Designing a minibinder against a DapH/DapD/GlmU-related protein

The target was a DapH/DapD/GlmU-related protein from an unclassified Mesorhizobium, possibly a single domain of it.

Target sequence: MSIITTGHPLDPSQRRAVTLGKPIAIERNVWIAAGATVIGGVTVGENAVVAAGSVVTRNVPPNTLVGGNPAQVIRSIGAD

Starting binder, 82 residues: GPLSRNTLVLRLIFPLRPGDGELVEVEMTIIVHREADEATLESIHQVVLQQLKAQGLDDISDEERERLRRIITSNYRRAAAQ

The predicted pose of the binder on its target:
Amino acid sequence: MSIITTGHPLDPSQRRAVTLGKPIAIERNVWIAAGATVIGGVTVGENAVVAAGSVVTRNVPPNTLVGGNPAQVIRSIGAD
Amino acid sequence: GPLSRNTLVLRLIFPLRPGDGELVEVEMTIIVHREADEATLESIHQVVLQQLKAQGLDDISDEERERLRRIITSNYRRAAAQ
């Protein structure tokens, strides 16, 4: 965890800084529904949908609906 | 290799006062496609909120939640303008 200061109070003892996890990558046209959690370091692929309340612990392939805890592939999107 | 030239690195830095307590400065890094739409920006907002919840930092006002949304959007727009 690193401490970042950005022009806030001059007294360092009055500040607490938190770095939240490894970077999360979100590709084009992604929908992550309310309450869904994405673990740090995960990539959510293009056009993917993450269902509400899901916990995403692995990369989500593009064009995919995932859900659950841990999130699993429910179906491909656009495969009508 | 390097990140795709179609991606932007958003280094989000935002102050919060959870539970009207001490000021906490939060940093997150989100890698986003250069052509993100509004739905994608809203998804980023949901990711941020859940990360805050995981750290016990989610007792924040509606005004703070709305400010986070604006910070995400402004950081995206600034990065995309490069």

The site ran from target R16 to about V38, a short strand followed by a long run of loops. The binder's second strand paired with the target backbone at R16, V18, L20, I24 and I26, while its first helix lay against L20 and I32 through V38. All structures and binding outcomes here were computed predictions, not measurements. Each variant was made from, and compared with, the best design so far, called the incumbent. Mutated positions always belong to the binder.

1. The first variant changed V to F at position 47, and its complex with the target was predicted to be far weaker than the incumbent's. The helix valine had rested against target I32 and V38. With phenylalanine, no reliable placement of the binder emerged, suggesting that the aromatic ring was too large for this hydrophobic spot.

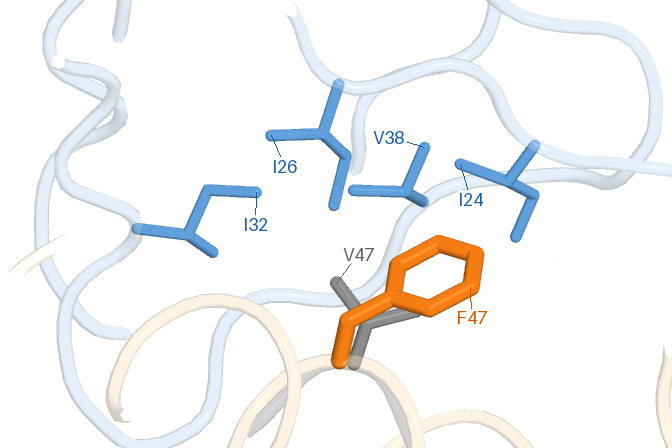
V to F at binder position 47, laid onto the earlier pose near target I24, I26, I32 and V38, with the old side chain gray, the new one orange and target residues blue. Here and below, any dashes link polar atoms that lie close in one sampled model; the text follows the consensus of the predictions, so the two can differ.

2. A to Q at position 39, together with Q to R at position 51, was expected to improve binding greatly. Binder A39 had lacked a steady contact, whereas glutamine reached target W31. Binder Q51 had hydrogen-bonded to the backbone of target V38; arginine kept that bond, added bonds to the L20 and K22 backbone, and leaned on L20. Its long side chain, rich in hydrogen-bond donors, suits exposed carbonyls, though the credit could not be divided between the mutations. Both were carried forward.

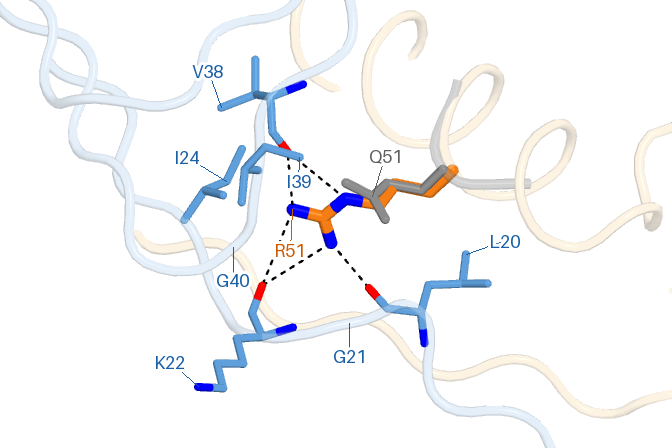
Q to R at binder position 51, with target L20, G21, K22, I24 and V38 through G40.

3. With Q to E at position 46, the binder's predicted hold on the target was weaker. Glutamate kept the glutamine's contact with target A34 and even gained a hydrogen bond to the G35 backbone. A negative charge may have been costly beside these small, uncharged residues, and binder I30 also lost touch with target I24 and I26. Q46 stayed.

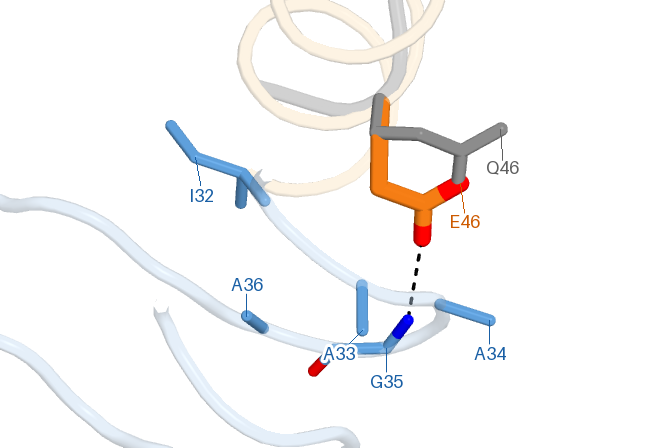
Q to E at binder position 46, with target I32 through A36.

4. The variant with S to K at position 43 was predicted to bind far less tightly than the incumbent. Serine had sat against target I32 and hydrogen-bonded to the backbone of V30 and I32. The lysine variant had no dependable pose, probably because a long, charged side chain could not fit where a small hydroxyl had approached the backbone so closely.

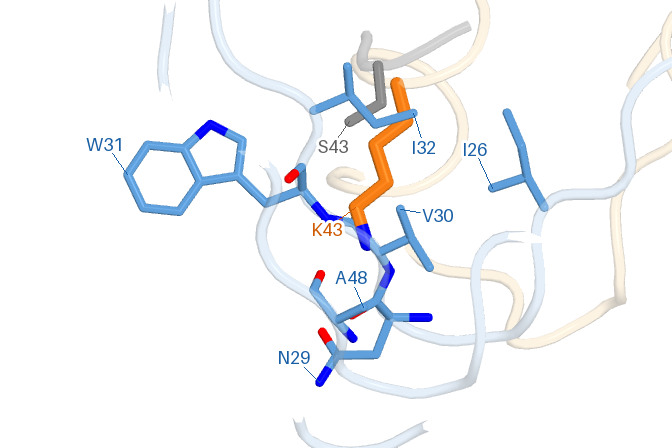
S to K at binder position 43, laid onto the earlier pose near target I26 and N29 through I32.

5. Q to I at position 39, with L to I at position 52, was expected to weaken binding. Binder I39 still met target W31, but I52 only grazed target L20, which leucine had contacted well. Isoleucine branches closer to the backbone, which may have cost reach, although either mutation could have been responsible. Neither was kept.

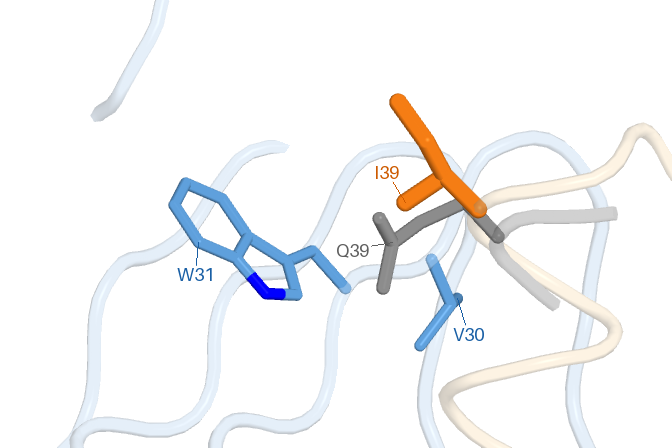
Q to I at binder position 39, with target V30 and W31.

6. With H to N at position 33, the modelled hold was essentially unchanged. Like histidine, asparagine bonded backbone to backbone with target I26 and lay against target E27 and R28. Strand pairing uses main-chain atoms, which probably explained the tolerance. The incumbent kept H33.

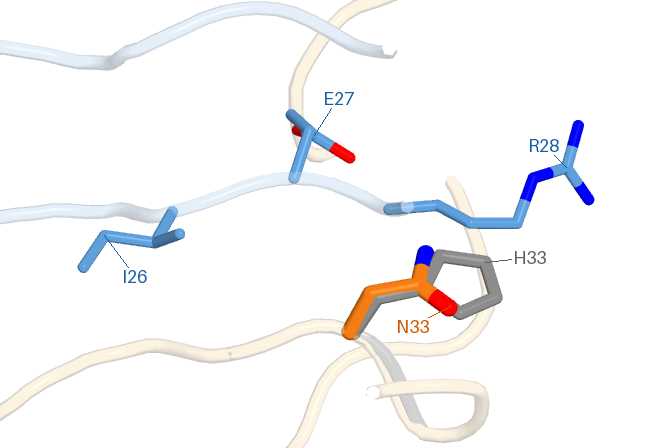
H to N at binder position 33, with target I26, E27 and R28.

7. The variant with Q to M at position 55 and L to A at position 57 was predicted to bind about as tightly as the incumbent. Methionine lay against target L20 as glutamine had. Alanine gave up the leucine's contact with target V18 and merely brushed M1. Either both changes mattered little or they offset each other, and neither was adopted.

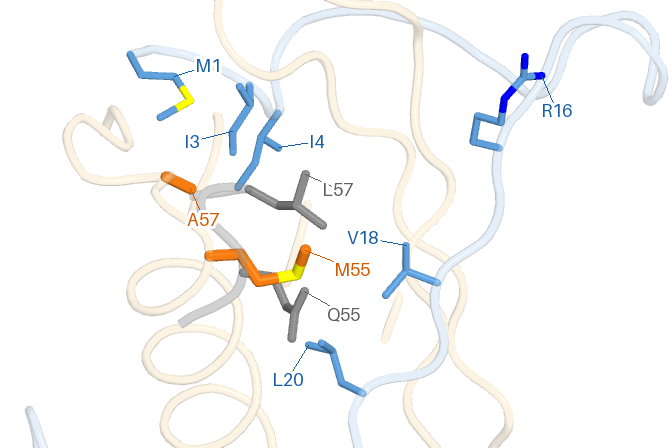
Q to M at binder position 55 and L to A at 57, with target M1, I3, I4, R16, V18 and L20.

8. T to E at position 29, with Q to N at position 46, was expected to leave binding about as it was. Binder E29 touched target P23, as threonine had. Binder N46 retained target A34 and added contact with A33 and a hydrogen bond to the I32 backbone, while binder R51 lost its bond to target V38. The individual effects could not be read from this pair, and the incumbent stood.

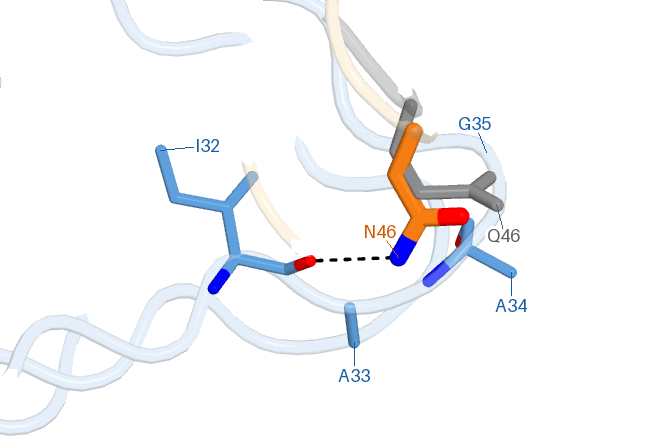
Q to N at binder position 46, with target I32 through G35.

9. With L to I at position 3, the predicted hold stayed about the same. Neither side chain made steady contact with the target from this loop, so a swap between similar hydrophobic residues presumably had little to act on. L3 remained.

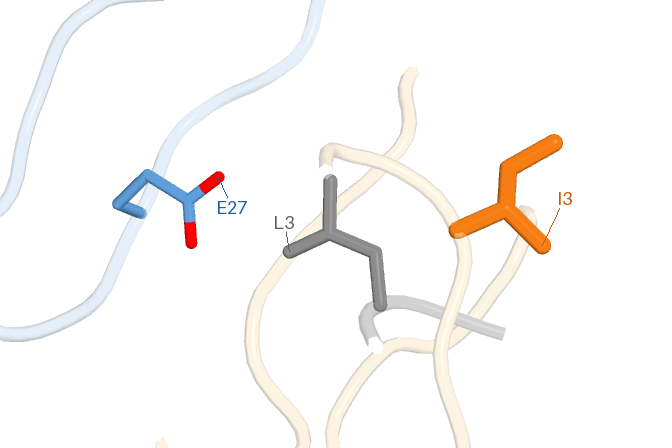
L to I at binder position 3, with target E27.

10. The complex with R to E at position 51 was predicted to be far weaker than the incumbent's. Glutamate still touched target L20, but the hydrogen bonds to the backbone of L20, K22 and V38 all disappeared. A carboxylate cannot donate to carbonyl oxygens and tends to repel them, which probably accounted for the loss. R51 was retained.

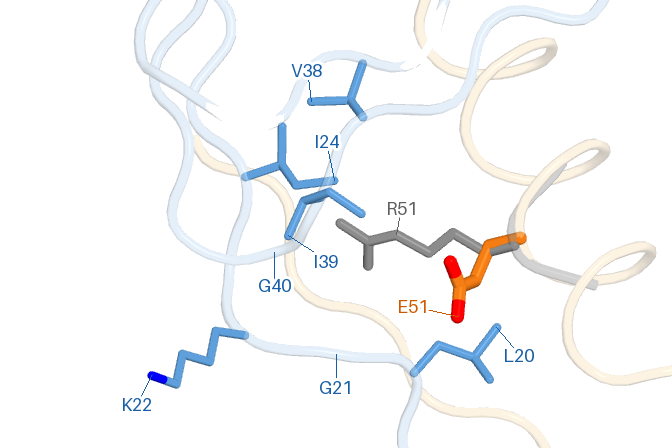
R to E at binder position 51, with target L20, G21, K22, I24 and V38 through G40.

11. E to F at position 27, with V to F at position 32, was expected to weaken binding greatly. Binder F27 preserved the backbone pairing with target V18 and L20 and added contact with T19, while F32, like valine, scarcely reached target I26. However, the pose shifted, bringing binder R11 near the like charge of target R15. The bulky rings may have disturbed how the strand sat, but neither could be singled out, and both were dropped.

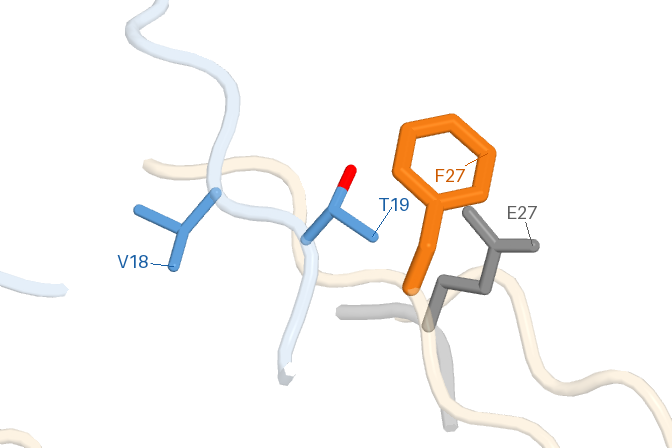
E to F at binder position 27, with target V18 and T19.

12. With I to R at position 30 and Q to N at position 50, the predicted hold was far weaker. Binder I30 had lain against target I24 and I26, and Q50 against G35 and A36; the variant had no trustworthy pose. Placing a charge against hydrophobic side chains was a plausible cause, though shortening residue 50 could also have contributed. Both were discarded.

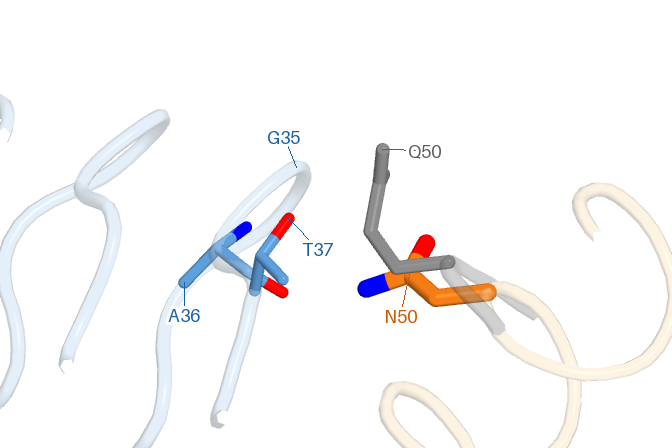
Q to N at binder position 50, laid onto the earlier pose near target G35, A36 and T37.

13. The variant with L to Q at position 57 was predicted to bind about as tightly as the incumbent. The leucine's contact with target V18 vanished, and glutamine found no steady partner. Together with the earlier alanine, this suggested that the loop contact was dispensable, although L57 stayed in the incumbent.

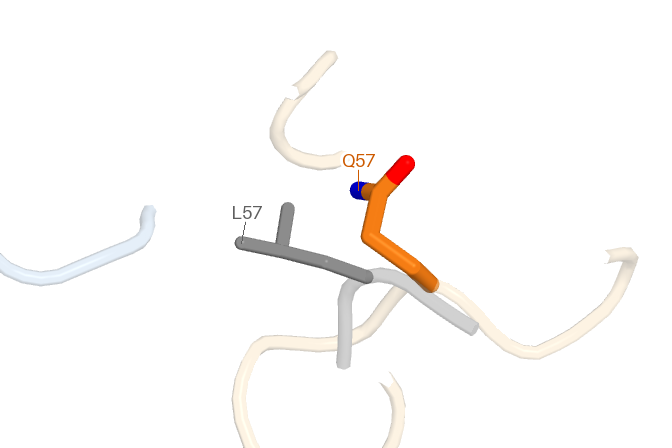
L to Q at binder position 57, with the old binder laid onto the new pose and no target residue close enough to draw.

14. T to E at position 29, this time alone, was expected to weaken binding greatly. The contact with target P23 persisted, so the local contacts did not explain the drop. Elsewhere, binder I30 lost target I24 and I26, and R51 lost its bond to V38. Threonine favors strands more than glutamate does and may have helped hold this segment in shape. It was kept.

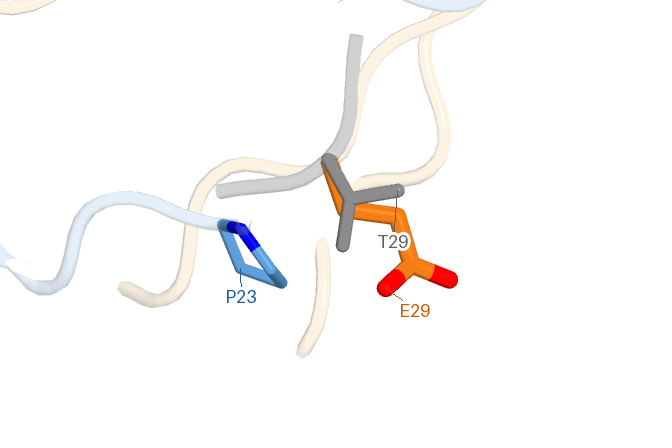
T to E at binder position 29, with target P23.

15. With Q to N at position 46 alone, the predicted hold was stronger. As in variant 8, asparagine added target A33 to the A34 contact and hydrogen-bonded to the I32 backbone. The shorter, neutral amide seemed better matched to this close approach than glutamine or glutamate. In hindsight, it had probably offset the cost of binder E29 in that pair. N46 joined the incumbent.

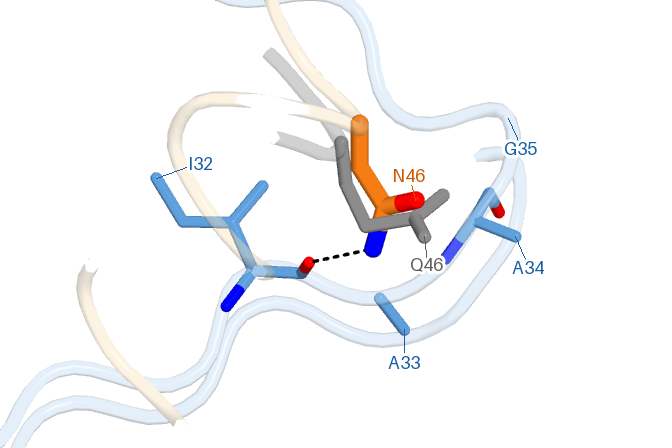
Q to N at binder position 46, with target I32 through G35.

16. The variant with M to Q at position 28 and T to V at position 40 was predicted to bind more tightly than the incumbent. Binder Q28 kept the methionine's contact with target L20, and its amide added a hydrogen bond to the G21 backbone. Binder V40 settled against target N29, which threonine had only skimmed. Nearby, binder Q39 gained hydrogen bonds to target N29 and the V30 backbone. Both mutations were carried forward, with their shares of the gain unresolved.

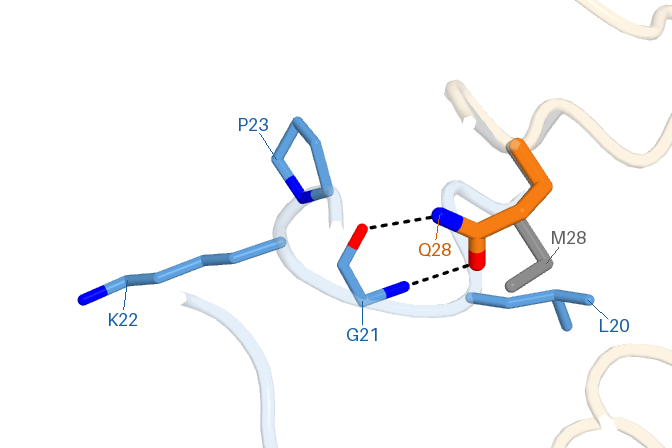
M to Q at binder position 28, with target L20 through P23.

17. V to A at position 48 was expected to weaken binding. Valine had made only glancing contact with target L20, and alanine had no steady partner. Binder Q28 also lost its bond to target G21, so valine may have acted indirectly, by supporting neighboring side chains. V48 was retained.

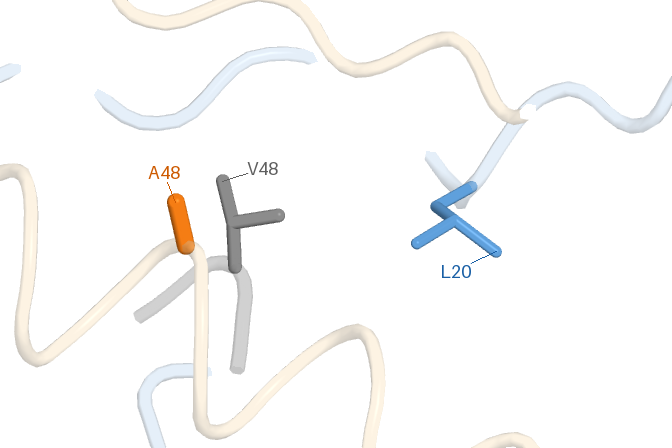
V to A at binder position 48, with target L20.

The best design overall was variant 16, predicted to bind far more tightly than the start. It carried M to Q at position 28, A to Q at 39, T to V at 40, Q to N at 46 and Q to R at 51.

Final binder: GPLSRNTLVLRLIFPLRPGDGELVEVEQTIIVHREADEQVLESIHNVVLQRLKAQGLDDISDEERERLRRIITSNYRRAAAQ

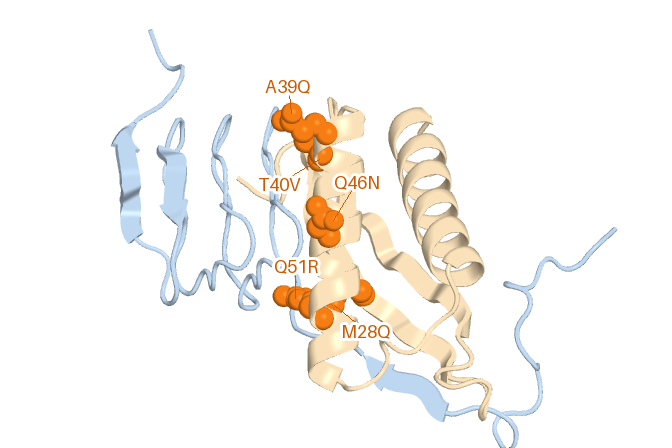
The whole final complex, with the target pale blue, the binder pale orange and side chains that differ from the start as orange spheres.

The predictions favored a binder that satisfied this target's exposed backbone. Binder positions 25, 27, 31 and 33 supplied main-chain pairing along target R16 to I26. Side-chain donors did much of the rest: a small serine at 43 for target V30 and I32, a short, neutral asparagine at 46 for I32, and a long arginine at 51 for K22 and V38. Glutamines at 28 and 39 added further bonds, though each arrived alongside another mutation.

Around those bonds, the models favored modestly sized side chains: valine at 47 against target I24 and I32, valine at 48 and threonine at 29. Isoleucine at 30, valine at 40 and leucine at 52 were supported only by paired changes. Positions 3, 33 and 57 tolerated the substitutions tried. The predictions argued against an aromatic ring at 47, lysine at 43, alanine at 48, phenylalanines at 27 and 32 together, and glutamate at 29, 46 or 51.